Interviewer: The target is a YlxR domain-containing protein from Chloroflexota.

Target sequence: MKARRSSKQDKIKHVARRTCIACRKIQDKQAMIRIVNTPDGRIEADPGGKKSGRGAYLCKDVGCWEEGLKGNRLEHSLKTGINRESKNNLFNWIKEYLGEI

Starting nanobody sequence: EVQLLESGGGLVQAGDSLRLSCAASGRTFSTLMMGWFRQAPGKEREFVAAIGSGGSLIYYADSVKGRFTISRDNAKNTVYLQMNSLKPEDTAIYYCAAKELGYYGPVSRPEAYDYWGQGTQVTVSS

In silico complex, binder last:
């Protein structure tokens, strides 16, 4: 005995949501890219969400990355210093990841 | 909350140059991504160019790469479109658009943009 409404409601389960450190909107995790401070101290993009370490989120919106990599927002969220090279690598990564506009 | 006003359109000959301006009023221009779209008679609105809030993120439609240059002056709350080597197929109403942060999707899509100007006509005669 399967009610179609029950089955349909289960298929439309709420996706986990996260707060973007730039725009502060709470959106579905699929609209986000995780940035992680790994146990080895590397700062990396984690599009799969599976890397170990403290994470922070930015929208799949190039504007959020431009804003989020300014100042100390990411450093505060990851509780670590982040050098200019790492920020440049992250910014280039998101541009390539989003690719076309 | 943001109002956009385009200017600089007109009638020119193929090969000419033209510079469009878009003055923004309201808050937070410095955090907006700005874009230019155009719509030719009988066609859908199409993406032309976009520029990020910091001025270093720049995107162009393939049809205008190398000929058009988007720029912005955050002190003047203005975005520009320098159009060189104009062709008759560039004839269209050109719209300025502004996008707030936090949109999931391509920035070439009109749906990404929250505010729109009324447009300025550019006509390129052969």
């Amino acid at each position: 005995m399967k009610a179609r409404r029950s089955s349909k409601q289960d298929k439309i389960k709420h996706v986990a949501r996260r707060t973007c450190i730039a725009c502060r909107k709470i959106q579905d995790k699929q609209a986000m890219i995780r940035i992680v401070n790994t146990p080895d101290g590397r700062i990396e993009a984690d599009p799969g969400g599976k890397k170990s370490g403290r994470g922070a989120y930015l929208c799949k919106d190039v504007g959020c990355w431009e804003e989020g990599l300014k100042g100390n927002r990411l450093e505060h969220s990851l509780k670590t210093g982040i050098n200019r090279e790492s920020k440049n690598n992250l910014f280039n990564w998101i541009k390539e990841y989003l690719g076309e506009i | 909350e943001v109002q956009l006003l385009e200017s600089g359109g007109g009638l020119v000959q193929a090969g000419d140059s033209l510079r469009l301006s878009c003055a923004a009023s309201g808050r937070t221009f410095s955090t907006l991504m700005m874009g230019w779209f155009r719509q030719a008679p009988g066609k859908e609105r199409e993406f032309v160019a976009a520029i990020g809030s910091g001025g270093s993120l720049i995107y162009y439609a393939d049809s205008v790469k190398g000929r058009f240059t988007i720029s912005r002056d955050n002190a003047k709350n203005t975005v520009y479109l320098q159009m060189n080597s104009l062709k008759p197929e560039d004839t269209a109403i050109y719209y300025c658009a502004a996008k707030e942060l936090g949109y999931y999707g391509p920035v070439s899509r009109p749906e990404a943009y929250d505010y729109w100007g009324q447009g300025t006509q550019v006509t390129v005669s052969s």

Designer: All structures and binding outcomes here are computational predictions, not measurements.

Interviewer: Numbering each chain sequentially, the first trial puts T31I/K99Q into the nanobody. True or false: it is predicted to bind less tightly than our starting template.

Designer: True, far less tightly, and no reliable pose emerges. In the template, the binder's T31 in CDR1 only grazes target E67, while K99 in CDR3 forms a salt bridge with target D61. Glutamine removes that positive charge, a plausible cause, though either mutation could contribute.

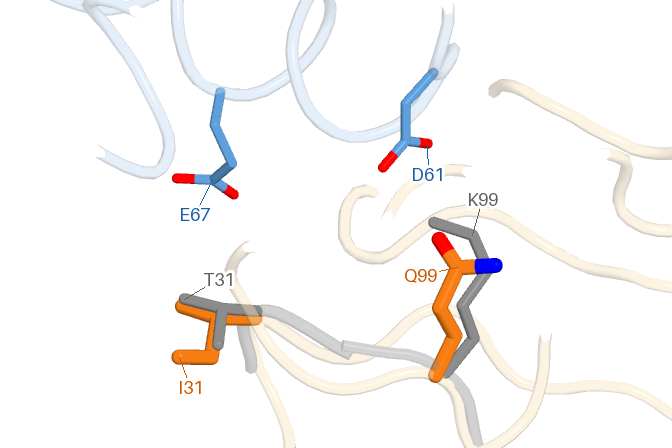
T31I/K99Q laid onto the template's pose, with old side chains gray, new ones orange, and target residues D61 and E67 blue. Throughout, dashed lines are the polar contacts of just the one model drawn; only those that persist from model to model count as bonds in the text.

Interviewer: With S53V/G102A, is predicted binding increased, decreased or unchanged?

Designer: Greatly decreased, with no dependable pose. The binder's S53 in CDR2 hydrogen-bonds to target E66, and valine lacks its hydroxyl. G102 in CDR3 lightly touches target C23, K25, Q27, C59, D61 and C64, surroundings where even an added methyl group may not fit.

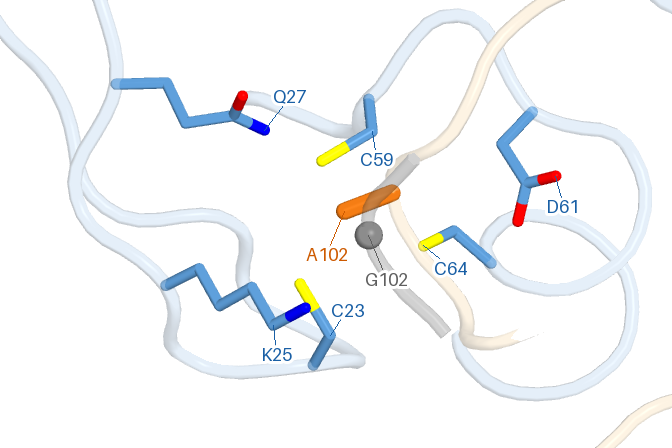
G102A with target C23, K25, Q27, C59, D61 and C64.

Interviewer: What consequence does G55K/K99Y have?

Designer: Predicted binding becomes much weaker, and the binder's placement is uncertain. Its G55 in CDR2 has no consistent contact to lose. Tyrosine at 99, like glutamine, cannot form the salt bridge with target D61, which again suggests that the charge matters.

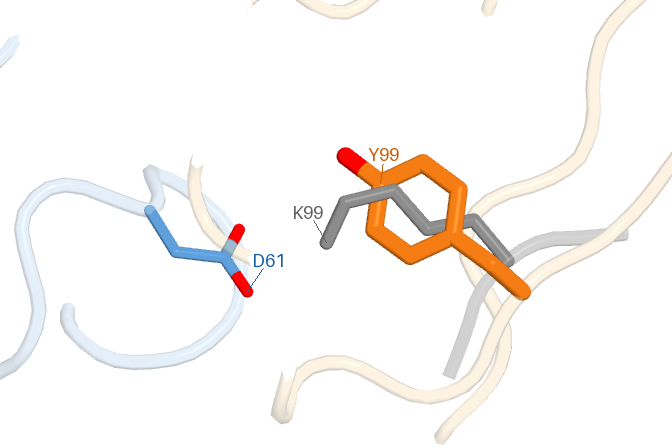
K99Y laid onto the template's pose, with target D61.

Interviewer: Is the expected effect of S53T/Y103L on affinity positive, negative or null?

Designer: Negative. Threonine keeps a hydroxyl to offer target E66 but adds a methyl branch, while leucine replaces a CDR3 tyrosine that only brushes target K60. The variant has no trustworthy pose, so the contacts don't reveal which change hurts.

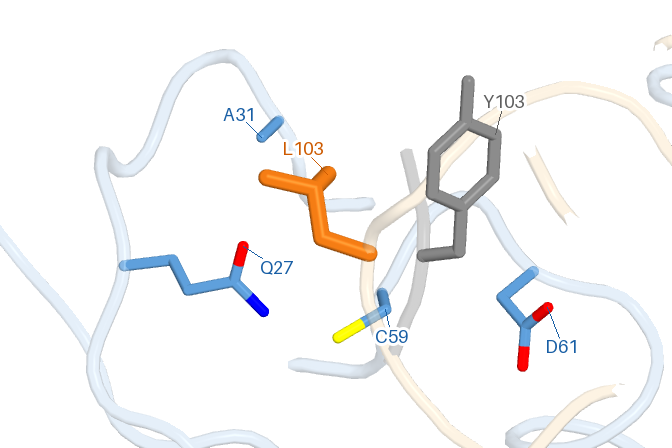
Y103L with target Q27, A31, C59 and D61.

Interviewer: How would S30K/G102T change the interaction?

Designer: It is predicted to weaken it greatly, leaving the pose unresolved. The binder's S30 in CDR1 makes no stable contact. Suspicion therefore leans toward position 102, where a branched side chain would need room close to the target's cysteines.

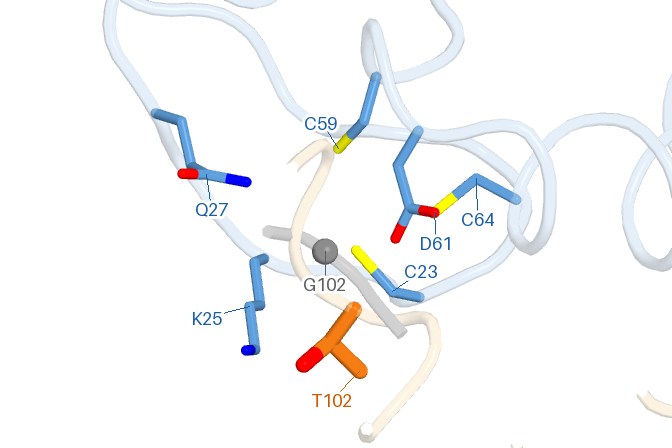
G102T laid onto the template's pose, with target C23, K25, Q27, C59, D61 and C64.

Interviewer: Does the Y59I/Y103K variant lose affinity?

Designer: No, it gains predicted affinity and becomes the template. In CDR2, Y59 rested against target I101, whereas I59 lies against target E100. The binder's K103 only skims target K25, K60 and D61, though its charge may suit that aspartate.

The pose also shifts. Binder M33 now meets target V62, and G55 and S56 gain backbone hydrogen bonds to target E66, while binder L101 leaves target C64. The benefit may come from this rearrangement, and neither mutation can take sole credit.

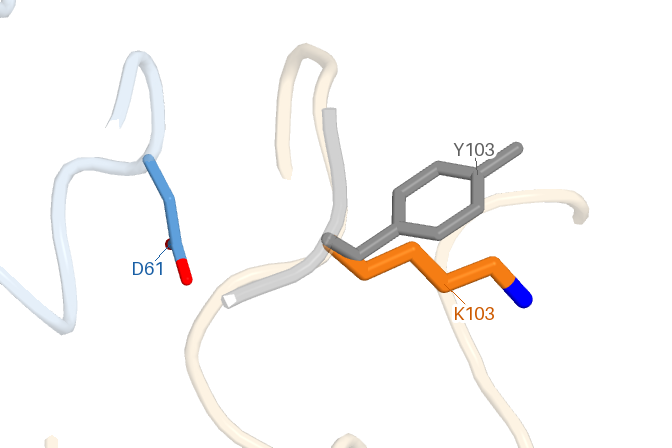
Y103K with target D61.

Interviewer: True or false: S53D/I59D is predicted to bind less tightly than this new template.

Designer: True, by a wide margin, and without a reliable pose. In the template, binder S53 hydrogen-bonds to target E67 and, through the backbone, to target E66, while I59 contacts target E100. Both aspartates would sit beside glutamates, so repulsion is a likely explanation.

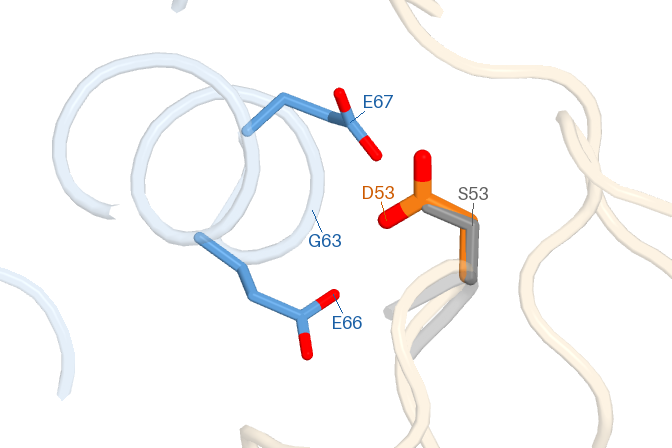
S53D laid onto the template's pose, with target G63, E66 and E67.

Interviewer: How would you classify the effect of S53A/S108D on binding?

Designer: As a large predicted decrease. Alanine keeps the backbone hydrogen bond to target E66 but loses serine's bond to target E67. In CDR3, S108 only grazed target E100, and aspartate now puts a like charge beside it. Binder M33 also loses target V62. The missing bond and the repulsion could both contribute.

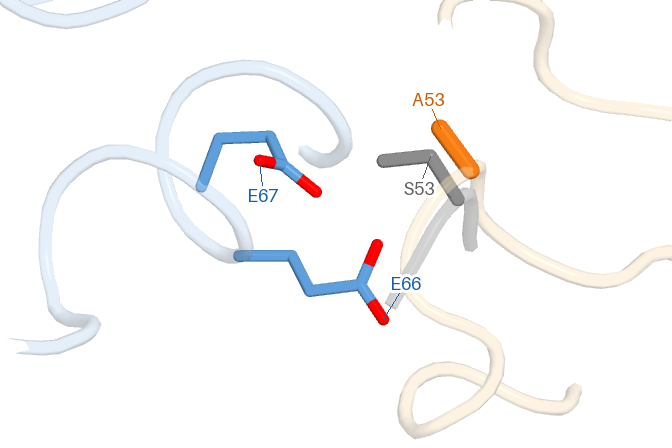
S53A with target E66 and E67.

Interviewer: What does G54L/G102L do to binding?

Designer: Modelled binding becomes much weaker, with no convincing pose. Both template glycines make backbone hydrogen bonds, G54 in CDR2 to target E66 and G102 to target Q27 and D61. Where the backbone approaches so closely, leucine's bulk may push the loops away.

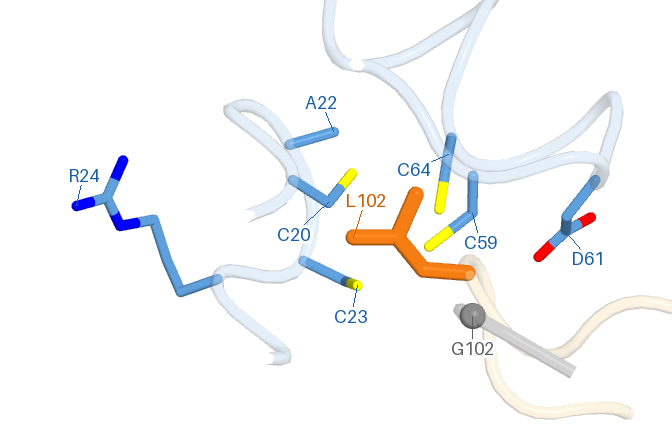
G102L laid onto the template's pose, with target C20, A22, C23, R24, C59, D61 and C64.

Interviewer: Is G55W/G105L positive, negative or null for affinity?

Designer: Negative, in the prediction. W55 preserves the backbone hydrogen bond to target E66. In CDR3, however, G105 bonded backbone to backbone with target K60, and leucine merely brushes target E100. Binder K103 gains a backbone bond to target D61, but I59 and V107 lose their packing against target E100 and V62, respectively. Disturbing the loop at 105 seems the likelier cause.

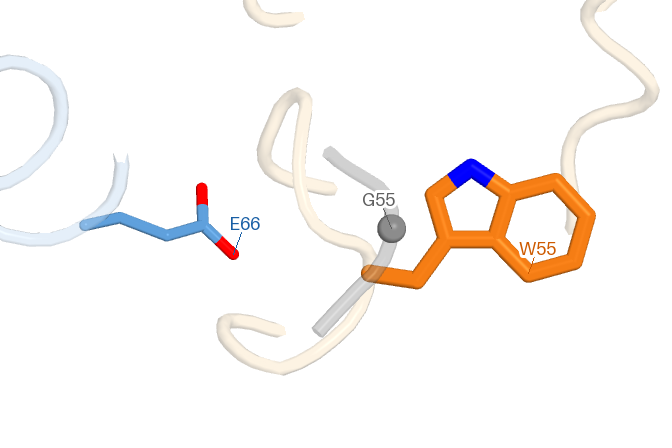
G55W with target E66.

Interviewer: How would L101P/P106L, both in CDR3, alter the interaction?

Designer: It is expected to weaken it. Binder L101 makes a backbone hydrogen bond to target K25 and lies against target G63 and E67, and proline trades these for contact with target C23. L106 nestles against target L98, G99 and E100, where the old proline hardly touched, and binder Y104 also reaches that L98.

Yet binder M33 loses target V62, and G105 loses its bond to target K60. The added packing apparently cannot repay those losses, perhaps because moving prolines reshapes the loop.

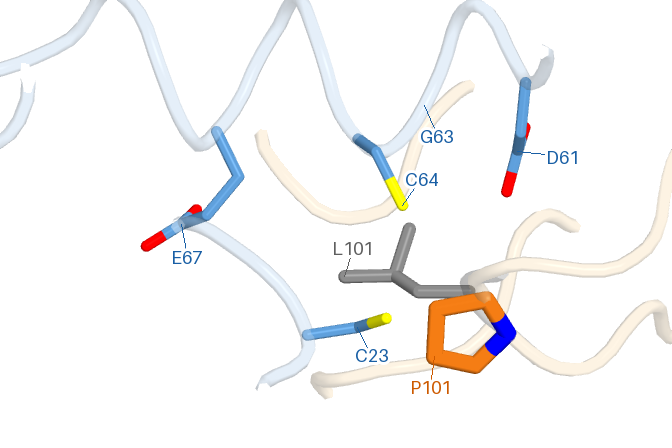
L101P with target C23, D61, G63, C64 and E67.

Interviewer: Does G55K/L57V cost any affinity?

Designer: No, predicted affinity is roughly preserved, and the template stays. Both CDR2 positions keep their backbone bonds to target E66. Valine retains leucine's packing against target V62 and E66 and adds target F91. Binder L101 regains target C64 as M33 loses target V62. Tolerance of G55K here points toward K99Y as the earlier problem, although that template was different.

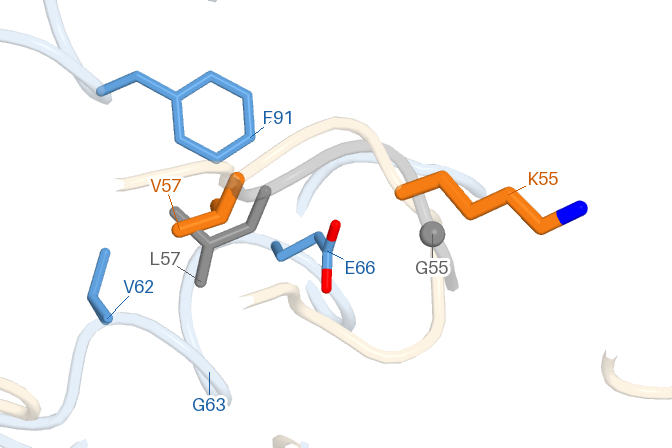
G55K/L57V with target V62, G63, E66 and F91.

Interviewer: True or false: G54S/Y104T is predicted to bind less tightly than the template.

Designer: False; it is predicted to bind more tightly and becomes the template. Where G54 made a backbone hydrogen bond to target E66, serine bonds through its side chain, a hydroxyl being a good partner for a carboxylate. In CDR3, T104 keeps tyrosine's contact with target K60 and adds target A31, while binder L101 regains target C64. The smaller threonine may let the loop settle better, but the two contributions can't be separated.

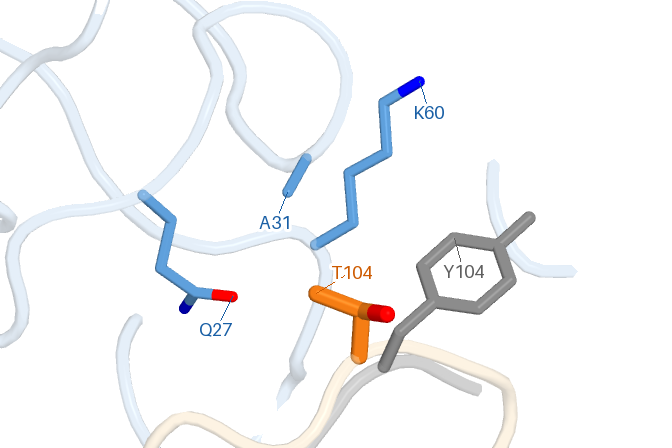
Y104T with target Q27, A31 and K60.

Interviewer: Does K103Y/G105N leave binding increased, decreased or unchanged?

Designer: Sharply decreased, as computed. The restored tyrosine presses against target A31, C59 and K60, where lysine made only light contacts. But N105 loses the backbone bond to target K60 and finds no steady partner. Binder G102 also loses its bond to target Q27, and T104 comes away from target A31 and K60. Tyrosine may displace the threonine, or asparagine may distort the loop.

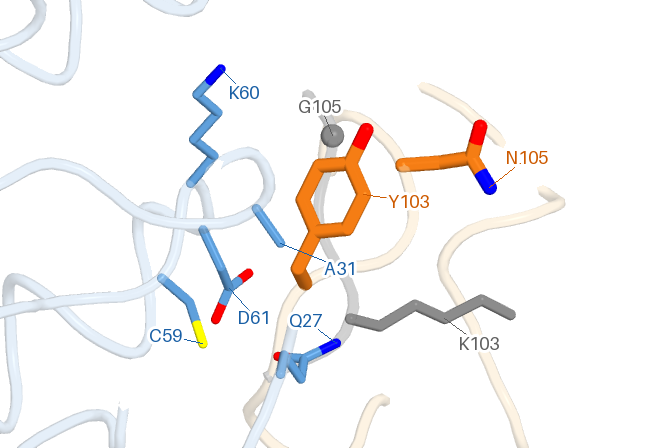
K103Y/G105N with target Q27, A31, C59, K60 and D61.

Interviewer: What follows for binding from G55R/G102L?

Designer: It is predicted to become far weaker, with no credible pose. Binder G55 only grazes target E66 in this template, whereas G102 makes backbone bonds to target Q27 and D61. Every replacement of G102 fares badly, which suggests there is no room for a side chain, though each comes with another mutation.

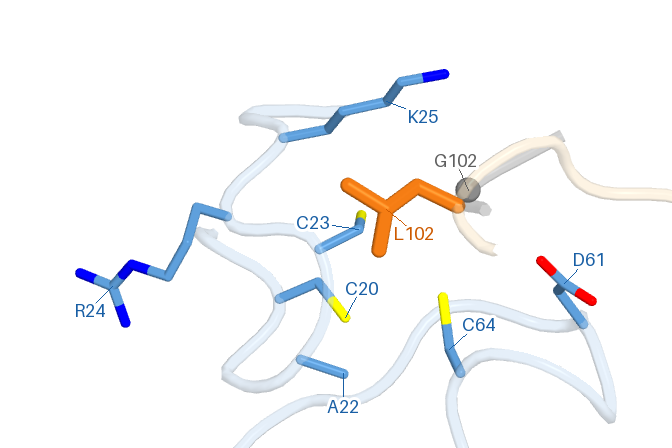
G102L laid onto the template's pose, with target C20, A22, C23, R24, K25, D61 and C64.

Interviewer: Is the effect of K99I/G105N on affinity positive, negative or null?

Designer: Strongly negative in the prediction, and the pose is uncertain. Isoleucine cannot replace the salt bridge from binder K99 to target D61. Asparagine may again disrupt the backbone bond between G105 and target K60. Either loss could account for the result.

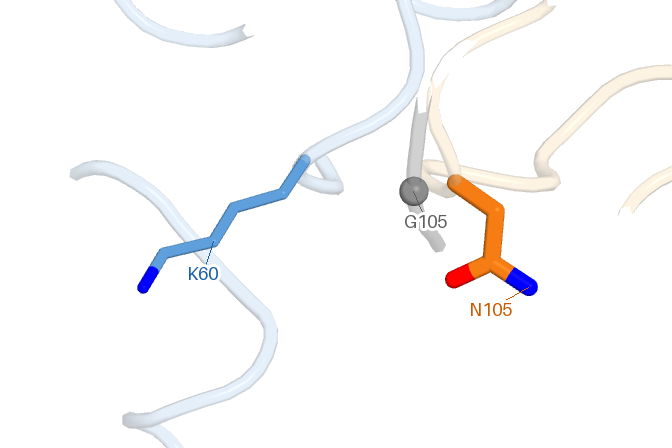
G105N laid onto the template's pose, with target K60.

Interviewer: How would S56N/K103R affect the interaction?

Designer: Predicted binding hardly changes, so the template stays. In CDR2, N56 keeps the backbone bond to target E66 but gives up serine's additional hydrogen bond to it. R103 lightly touches target D61 and remains positive. That extra serine bond seems dispensable here, and arginine looks a reasonable substitute for lysine.

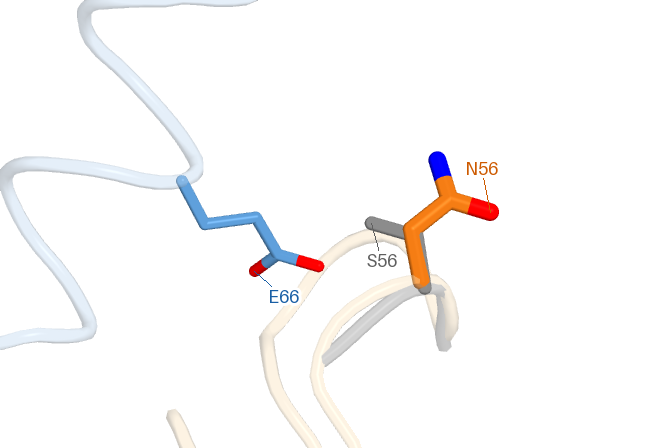
S56N with target E66.

Interviewer: Does the K103W/S108A variant lose affinity?

Designer: Yes, much of its predicted affinity is lost. Tryptophan settles against target A31 and K60, while alanine drops serine's faint contact with target E100. Binder S53 gains a hydrogen bond to target E66, and S56 meets target F91. However, binder L57, I59 and L101 lose their packing against target E66, E100 and E67, respectively. As with tyrosine, an aromatic ring at 103 may buy local contact at the expense of the wider fit.

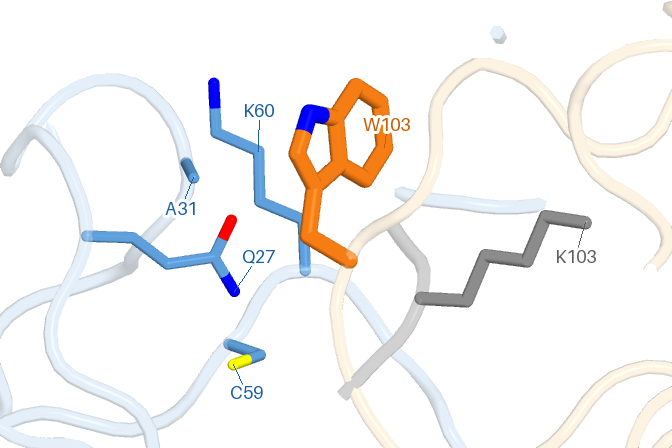
K103W with target Q27, A31, C59 and K60.

Interviewer: True or false: L101Y/S108D is expected to bind less tightly than the template.

Designer: True, far less tightly, and it cannot be placed reliably. Binder L101 fits against target G63, C64 and E67 and makes a backbone bond to target K25, a site where tyrosine may be too large. D108 could again repel target E100.

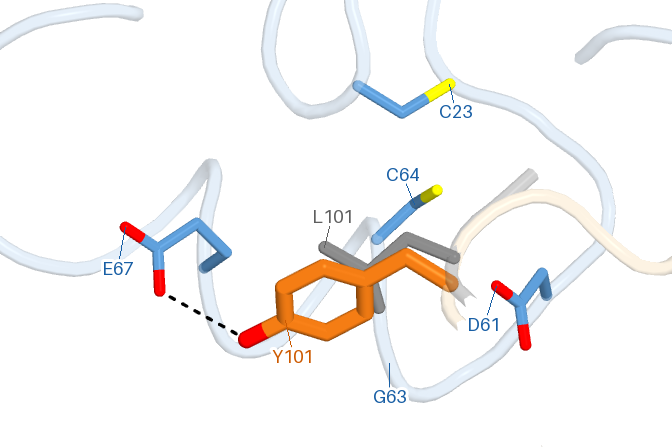
L101Y with target C23, D61, G63, C64 and E67.

Interviewer: Which design is best overall?

Designer: The one carrying G54S/Y59I/Y103K/Y104T. Its predicted binding is far better than the starting nanobody's, with moderate confidence in the modelled interface.

Final sequence: EVQLLESGGGLVQAGDSLRLSCAASGRTFSTLMMGWFRQAPGKEREFVAAIGSSGSLIIYADSVKGRFTISRDNAKNTVYLQMNSLKPEDTAIYYCAAKELGKTGPVSRPEAYDYWGQGTQVTVSS

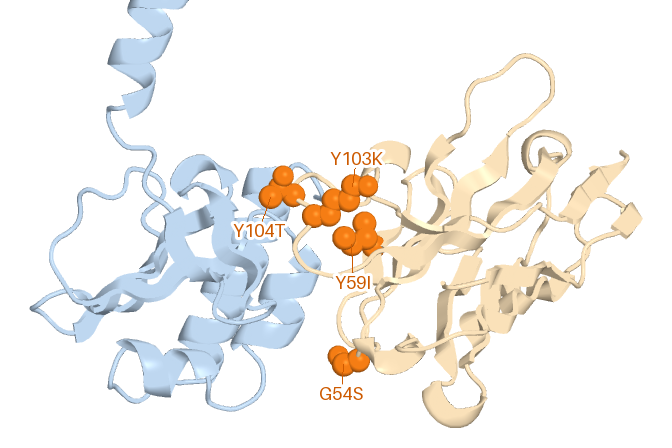
The final complex, with the target pale blue, the binder pale orange and the side chains changed by G54S/Y59I/Y103K/Y104T as orange spheres.

Interviewer: What does this target want from a binder?

Designer: The predictions favor a CDR2 that surrounds target E66 with hydrogen bonds, using small polar serines at 53, 54 and 56 and the backbone at 57. Hydrophobic side chains support it: binder M33, L57 and V107 cover target V62, with L57 also reaching target F91 and I59 lying against target E100.

In CDR3, they favor lysine at 99 to pair with target D61, leucine at 101, and glycines at 102 and 105, whose backbones bond to target Q27, D61 and K60. A flexible positive residue suits 103, and a compact threonine suits 104.

Because the mutations come in pairs, these preferences remain inferences. They argue against acidic residues at 53, 59 and 108 near the target's glutamates, removing the charge at 99, proline or tyrosine at 101, aromatic rings at 103, and replacing either of those CDR3 glycines. Extra packing is not favored when it costs the backbone hydrogen bonds or the fit of neighboring residues.